# Designing a minibinder against flavodoxin

A tryptophan sits on a loop of flavodoxin, beside a helix rich in leucine and phenylalanine, with lysines and an arginine nearby. This site, on a protein from the Terrabacteria group, is the target of an 81-residue, three-helix minibinder.

Target sequence: MNAIIVHSLSKHKRSLTIAKAFEGDVFEIKPAKTPPKWYPFQLLLYGFLTVSNKEVAYQPLDIDFKKYDHIILISPVWAGRVNAFMRTFLKEHVFHDKNVTIIGSCDGGYKHYFESFKGLIDGCNTIVDKQIYVKGVKQ

Starting binder: QNEILKDFLEYISGIIEEAKKDIKNVKDPEEKKKYEAQLELMEMLYEALKKLFEDPEKGKEEEKEFEDILSKFESKFVKNA

Predicted structure:
């Protein structure tokens, strides 16, 4: 059984679209606070939080990891790395002995996206797949 | 560390270009004034960070300027950051 854990930007929702292509239960990481209304400023804020290694508040998720043997992580690539929302979620929700798929959505390069998950996923899990979508197209 | 700064500079630069195009389509004068102020702050952050990237040896005053700008941004727009 798959748990699909997804974070998506408010304007394009590309990560949510990718999530719908997989079978399983979908859990969306949503900001706890209303993002800035103007999208360029929203991107600046979230990019800063990402590169400054800040934690972010998101709406509570109730996930019983015992139900799932495969965790699928889907989110945008920000500044070439894991975004602040997915990072904060993984620090707070530790799971063990799972197969893990990591999926990134970007418009250009993804630089160190997969490497940036190091230390966020406990070593008793197995990363079984890595996927990149560029402008909505699987690579 | 310099690679992180380089990546963030490119990221901000792209956002500023998009913001300049988008602001032309804002019809509400009060919203436009807000977004113009936000764009100005984005440009100040970019220039301050660019100075740090170009000359890290001379960057102590630029680091303080950058931190001061970030502090205002966080307190004004990011509450509880």
């Amino acid at each position: 059984m798959n748990a699909i854990i997804v974070h998506s930007l408010s304007k394009h929702k590309r990560s949510l679209t990718i999530a719908k292509a997989f079978e399983g239960d979908v859990f969306e990481i949503k900001p706890a606070k209303t993002p800035p209304k103007w999208y360029p400023f929203q991107l600046l804020l979230y990019g800063f939080l990402t590169v400054s290694n800040k934690e972010v508040a998101y709406q509570p998720l109730d996930i019983d990891f015992k139900k799932y043997d495969h965790i699928i992580l889907i989110s945008p690539v920000w500044a070439g790395r894991v975004n602040a929302f997915m990072r904060t979620f993984l620090k707070e929700h530790v799971f063990h002995d799972k197969n893990v798929t990591i999926i990134g959505s970007c418009d250009g390069g993804y630089k160190h996206y997969f490497e940036s998950f190091k230390g966020l996923i406990d070593g008793c899990n197995t990363i079984v797949d890595k996927q990149i979508y560029v402008k909505g197209v699987k690579q | 560390q310099n690679e992180i700064l380089k990546d963030f500079l490119e990221y901000i630069s792209g956002i500023i270009e998009e913001a300049k195009k988008d602001i032309k389509n804002v019809k509400d004068p009060e919203e436009k004034k807000k977004y113009e102020a936000q764009l100005e702050l984005m440009e100040m952050l970019y220039e301050a960070l660019k100075k740090l990237f170009e000359d890290p040896e001379k960057g102590k005053e630029e680091e303080k300027e950058f931190e001061d700008i970030l502090s205002k941004f966080e307190s004004k727009f990011v509450k509880n950051a």

All structures here are computed, and each effect on binding is a judgment drawn from the predicted interface rather than a measurement. Each variant is made from and compared with the reference, the best design so far, and swaps carry forward only when they improve on it.

## E3G/F8H

What follows from putting glycine and histidine early in helix 1? The variant is predicted to bind worse. Binder Phe8 lies against target Gly47, Phe48 and Val51, whereas the more polar histidine keeps only Val51. Lost hydrophobic cover is a plausible cause, though glycine may also loosen the helix.

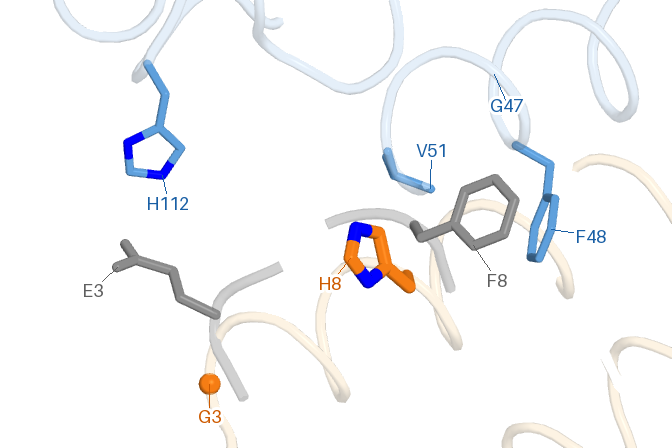
E3G/F8H near target Gly47, Phe48, Val51 and His112, with old side chains gray, new ones orange and target residues blue. Throughout, dashed lines are the polar contacts of just the one model drawn; some don't hold up in repeat predictions, and the text doesn't count them.

## Y11W

How does a larger ring fare at binder position 11? It is predicted to bind about as well. Tryptophan gives up tyrosine's hydrogen bond to the target's Leu43 backbone and its contact with Gly47, but reaches Trp78 and Ala79. The exchange seems even, and the reference keeps tyrosine.

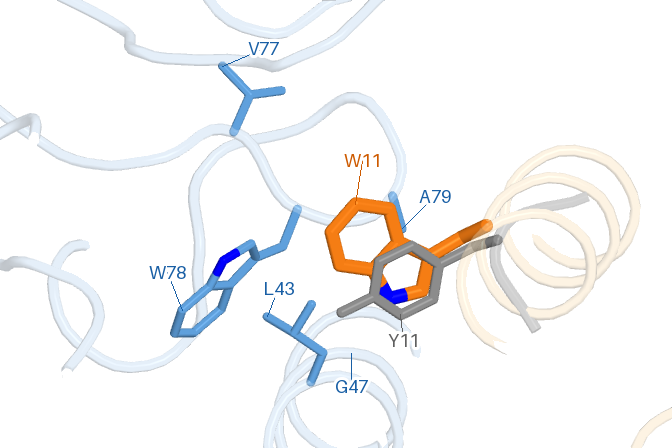
Y11W among target Leu43, Gly47, Trp78 and Ala79.

## Y35Q/L70M

What do glutamine in helix 2 and methionine in helix 3 do together? They are predicted to destabilize the complex. Binder Met70 still meets target Phe48. Binder Gln35 adds a hydrogen bond to target Trp38, but the binder's Asp22 loses its own and Leu39 loses contact, suggesting a poorer fit around that ring.

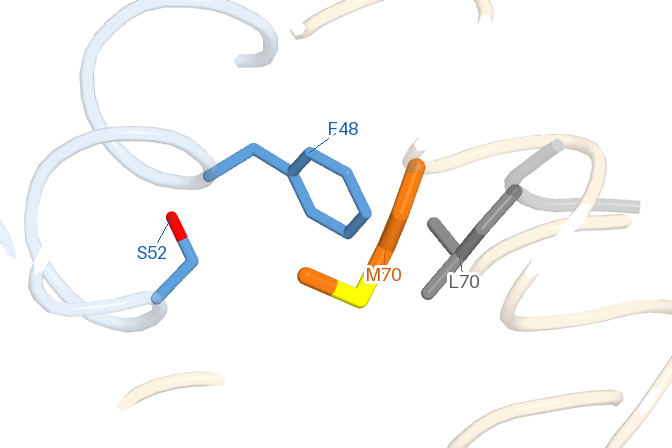
L70M beside target Phe48 and Ser52.

## E3S/E31D

What if two binder glutamates give way to shorter residues? This variant is predicted to bind better and becomes the reference. Binder Asp31 preserves the salt bridge to target Lys37, while Ser3 grazes target Arg81 instead of His112. Elsewhere, binder Ile15 reaches target Leu44, and the backbone of binder Lys79 hydrogen-bonds to target Lys33. Neither swap can be credited alone.

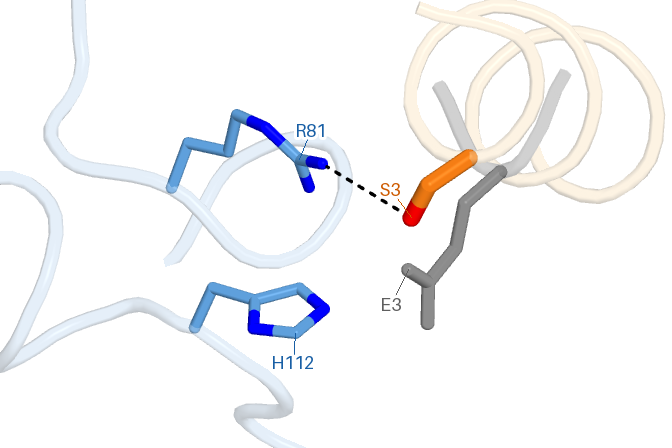
E3S near target Arg81 and His112.

## Q38K

How does lysine do at position 38 in helix 2? It is predicted to bind far worse. Binder Gln38 rests against target Trp38 and Phe41, and with lysine the binder cannot be placed reliably. A charge may be costly beside these rings, but there are no dependable new contacts to check.

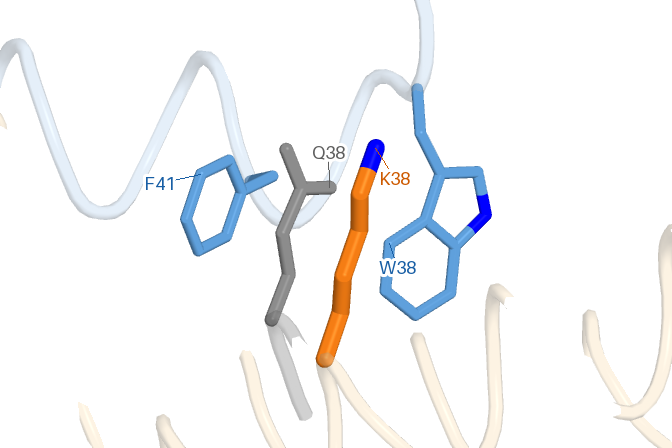
Q38K with target Trp38 and Phe41.

## I4E/Q38E

What comes of adding glutamates to helices 1 and 2? The pair is predicted to destabilize the complex. Binder Ile4 lay against target Val51 and Arg81, while its replacement only brushes Arg81 and His112. Binder Glu38 keeps its aromatic neighbors, but the binder shifts and loses salt bridges to target Arg81 and Lys111. Either new charge could be responsible.

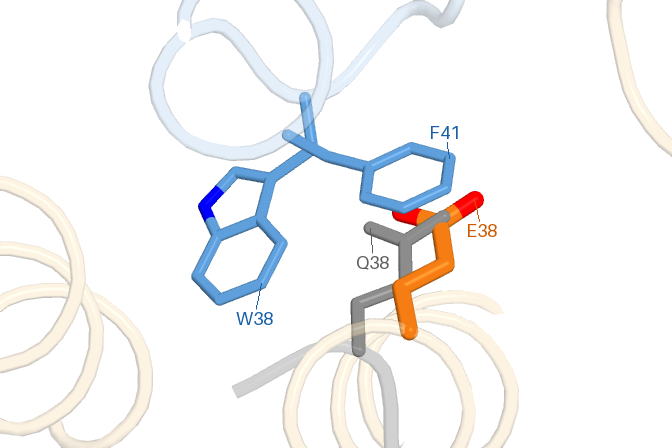
Q38E beside target Trp38 and Phe41.

## I4E/I15V

And if I4E comes with a valine farther along helix 1? The binder is predicted to bind far worse. Its Glu4 forms a salt bridge with target Arg81 but leaves Val51, while its Asp7 and Glu10 lose their bridges. Binder Val15 also falls short of target Leu44. The new charge pair apparently cannot repay these losses.

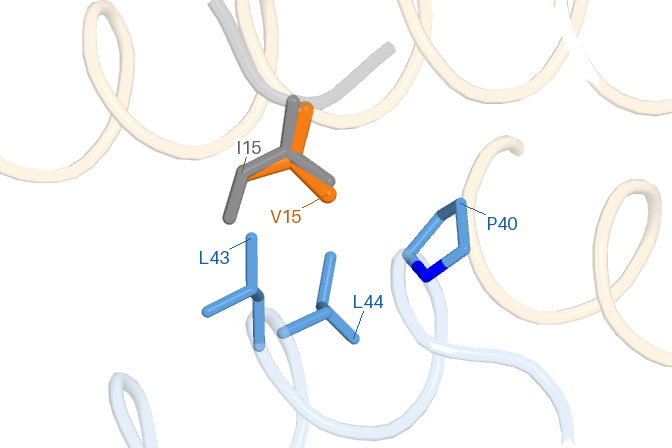
I15V with target Pro40, Leu43 and Leu44.

## F8M

How does a flexible hydrophobic chain compare with binder Phe8? Methionine is predicted to bind worse. It holds target Phe48 but lets go of Gly47 and Val51, and the binder moves. Taken with the histidine variant, this suggests that a broad, nonpolar ring suits the space over the target's glycine.

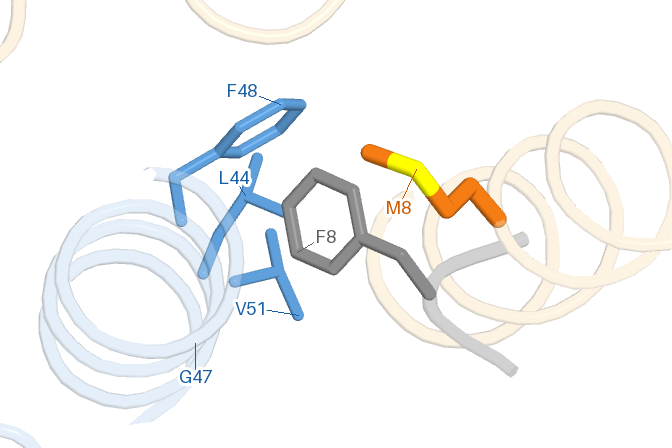
F8M near target Leu44, Gly47, Phe48 and Val51.

## I23A/F73W

What happens when a helix 1 side chain shrinks and one in helix 3 grows? The swaps are predicted to destabilize the complex greatly. Unlike isoleucine, binder Ala23 does not reach target Trp38. Binder Trp73 keeps target Phe41 and Leu45 but loses Leu44 and Phe48. Packing suffers at both places, so the blame cannot be assigned.

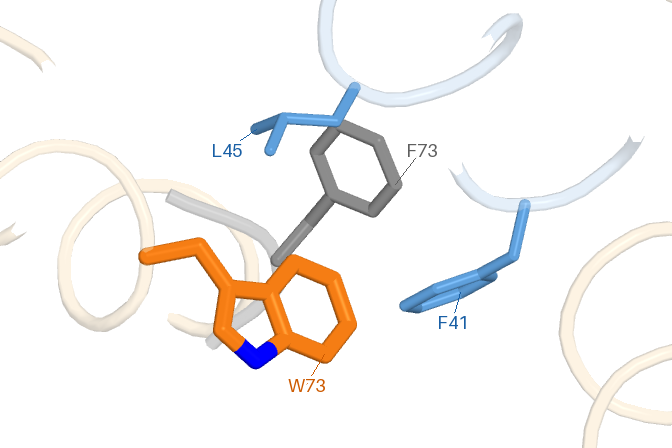
F73W with target Phe41 and Leu45, the old binder overlaid on the new pose.

## D31H

What does histidine do in place of the aspartate in helix 2? This single swap is predicted to bind far worse. Binder Asp31 pairs with target Lys37, while histidine finds no lasting partner. Contacts along helix 3 also rearrange, but the lost negative charge is the simplest explanation.

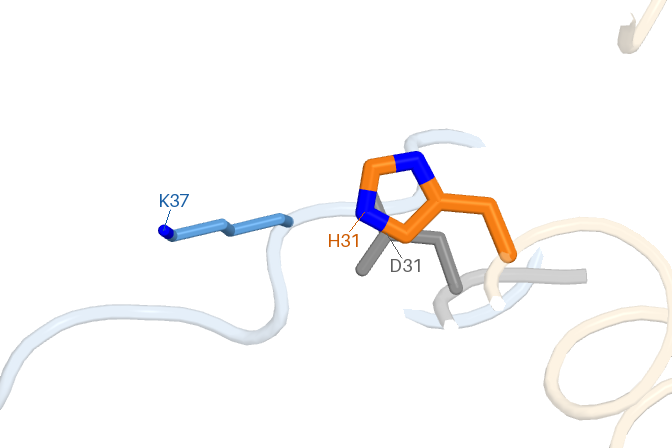
D31H near target Lys37.

## L70M

How does the helix 3 methionine fare alone? Predicted binding is essentially unchanged, so leucine stays. Either side chain rests on target Phe48, as suits their similar size and nonpolar character. This points to Y35Q as the liability in the earlier pair, although the reference has since changed.

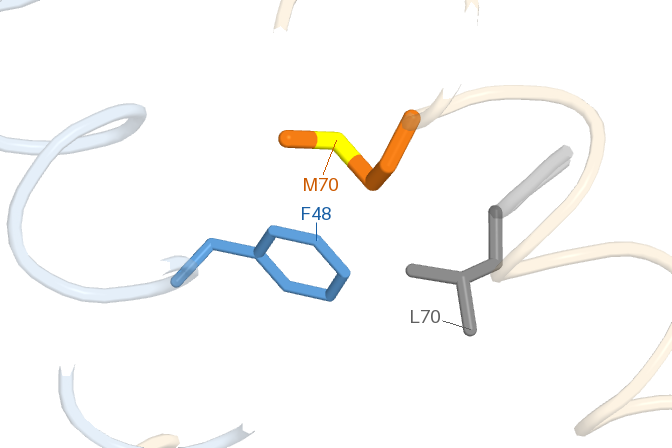
L70M against target Phe48.

## Y35M

What about methionine at position 35 in helix 2? It is predicted to destabilize the complex severely. Like tyrosine, it touches target Trp38, yet the salt bridge from binder Asp31 to target Lys37 disappears, as does the hydrogen bond to target Lys33. The rigid ring may help align the binder with this loop.

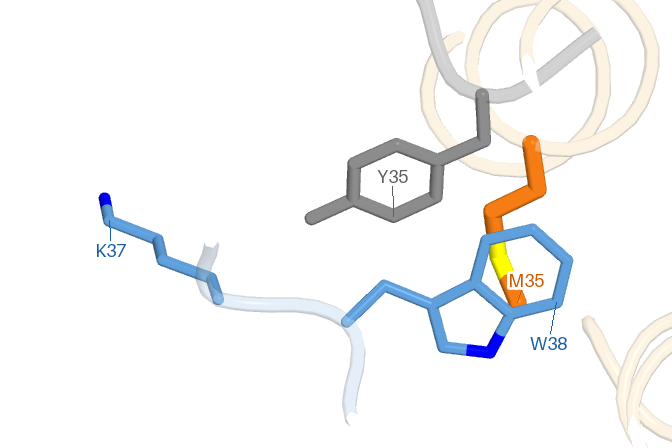
Y35M beside target Lys37 and Trp38.

## I23E/L45I

What results from an acid in helix 1 and a leucine isomer in helix 2? The variant is predicted to bind much worse. Binder position 45 only skims target Leu44 either way, whereas binder Glu23 abandons target Trp38. That lost hydrophobic contact is the likelier cause, though it is not tested separately.

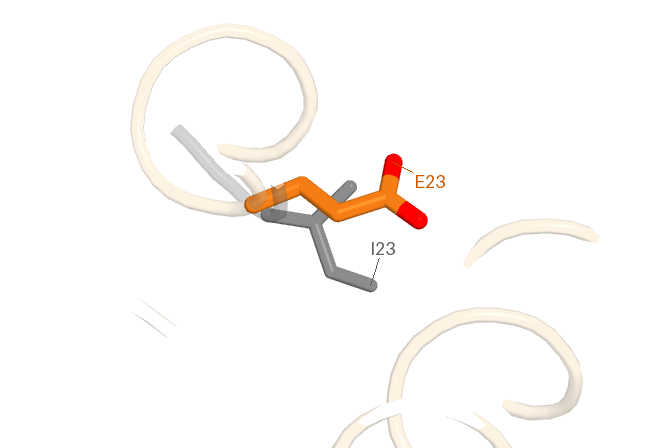
I23E, the old binder overlaid on the new pose, with no target residue near enough to draw.

## Q38L

How does a nonpolar residue compare with binder Gln38? Leucine is predicted to bind worse. It still meets target Trp38 and Phe41, but neighboring binder Leu39 loses the tryptophan. Perhaps a branched side chain fits less well here than glutamine, even though the partners are hydrophobic.

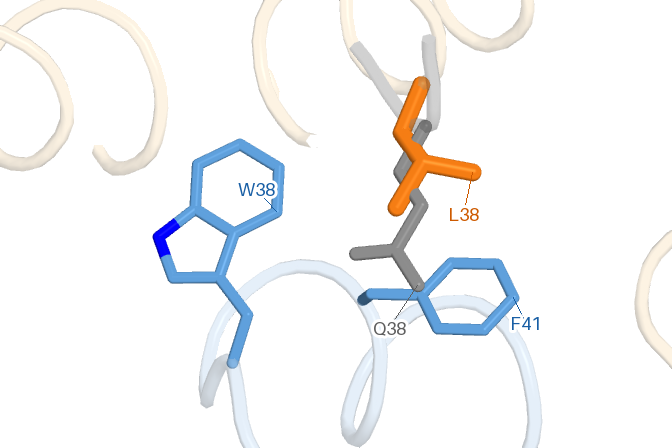
Q38L against target Trp38 and Phe41.

## I4T

What does threonine do near the start of helix 1? It is predicted to destabilize the complex. Binder Thr4 gains a hydrogen bond to target Arg81 but gives up isoleucine's contact with target Val51. As with glutamate, a polar link seems a poor trade for hydrophobic packing.

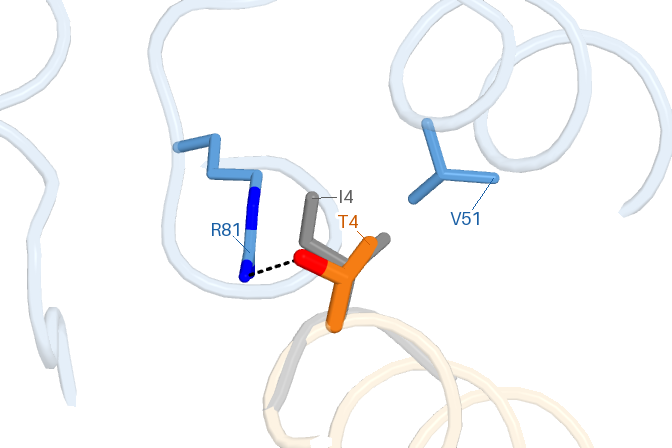
I4T near target Val51 and Arg81.

## F77I

What if a ring late in helix 3 becomes isoleucine? The swap is predicted to stabilize the complex, and this variant becomes the reference. Binder Phe77 leaned on target Phe41, whereas isoleucine lies against target Leu45 and Phe48. Binder Phe66 and Leu70 now reach target Val51, although binder Phe73 sheds contacts. The smaller residue may let helix 3 settle more favorably.

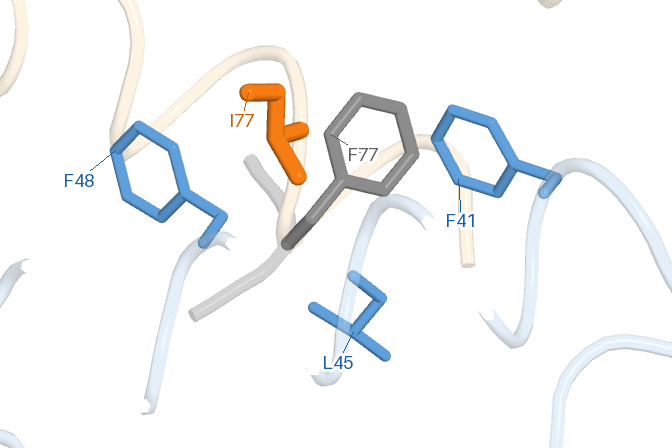
F77I with target Phe41, Leu45 and Phe48, the old binder overlaid on the new pose.

## F66Y/E74I

How does helix 3 respond to gaining a hydroxyl and losing a charge? The result is predicted to bind worse. Binder Ile74 stays on target Phe48 but cannot replace glutamate's salt bridge to Lys54. Binder Tyr66 hardly reaches target Val51, which binder Leu70 also loses. Both changes could contribute.

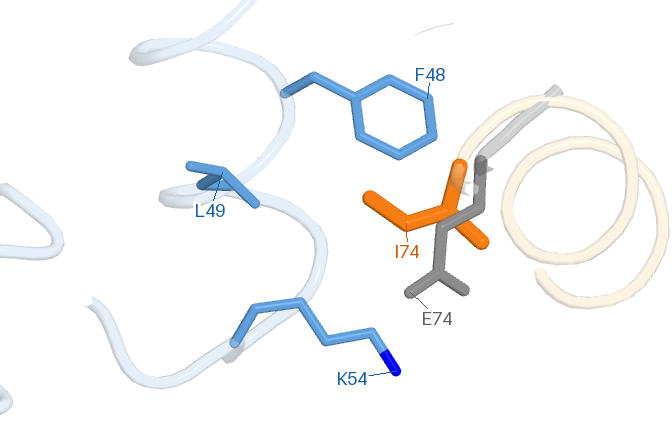
E74I near target Phe48, Leu49 and Lys54.

## I4V/M42R

What do valine in helix 1 and arginine in helix 2 bring? They are predicted to destabilize the complex sharply, and no reliable arrangement emerges. Binder Met42 had nestled among target Trp38, Pro40, Phe41 and Leu44. Burying a charge there probably costs more than trimming binder Ile4 beside target Val51, but the pair cannot settle this.

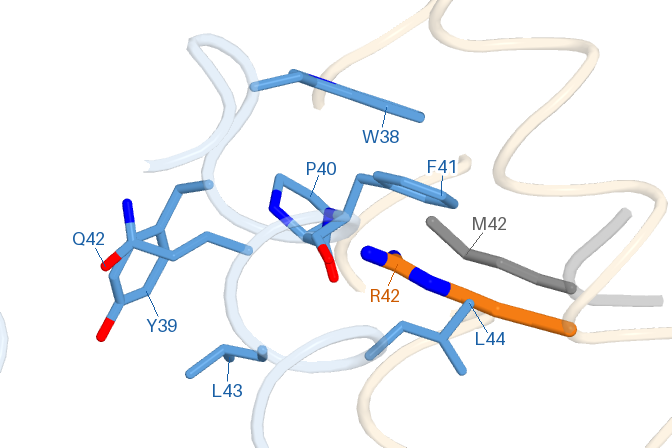
M42R among target Trp38, Pro40, Phe41 and Leu44, the variant overlaid on the earlier pose.

## I15A/N80L

What is the effect of alanine in helix 1 with leucine at the end of helix 3? The variant is predicted to bind about equally well, so the reference stands. Binder Ala15 keeps target Leu43 but loses Pro40, and binder Leu80 meets target Phe41 as asparagine did. A new salt bridge from binder Glu18 to target Lys11 may help offset the loss.

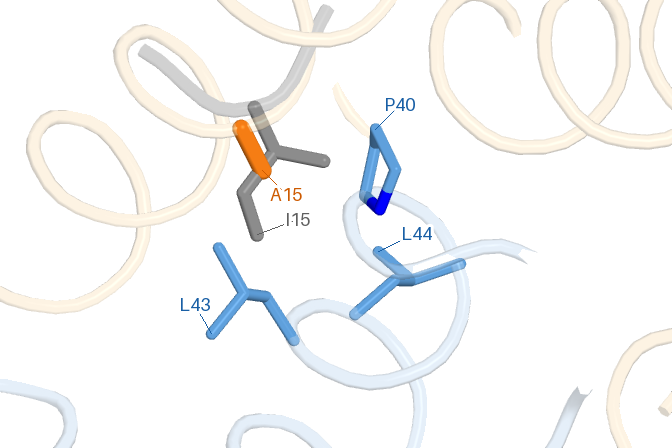
I15A near target Pro40, Leu43 and Leu44.

## E3S/E31D/F77I

The best design overall carries these three swaps and is predicted to bind far better than the start, with a confidently modelled interface.

Final binder: QNSILKDFLEYISGIIEEAKKDIKNVKDPEDKKKYEAQLELMEMLYEALKKLFEDPEKGKEEEKEFEDILSKFESKIVKNA

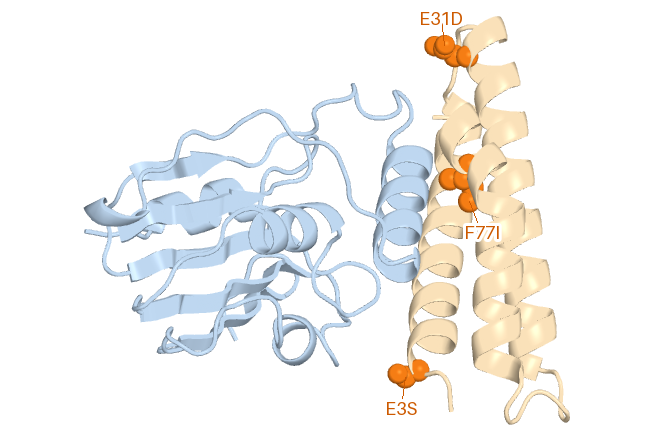
The final complex, with the target pale blue, the binder pale orange and side chains changed from the start as orange spheres.

## What this target wants

The predictions favor a binder that surrounds target Trp38, using hydrophobic Ile23 and Met42, aromatic Tyr35, neutral Gln38 and a hydrogen bond from Asp22. Single swaps support the choices at binder positions 35 and 38, while the evidence at 23 and 42 comes from pairs.

Along the target helix, they favor nonpolar cover from the binder: isoleucine at 4, phenylalanine at 8, and isoleucine over phenylalanine at 77. Binder position 11 accepts tyrosine or tryptophan, and 70 accepts leucine or methionine. Around this patch, binder Asp31, Asp7 and Glu74 pair with target Lys37, Arg81 and Lys54 respectively, with the clearest support for an acid at 31.

The predictions argue against removing that acid, placing charges at binder positions 23, 38 or 42, and trading contact with target Val51 for a polar bond.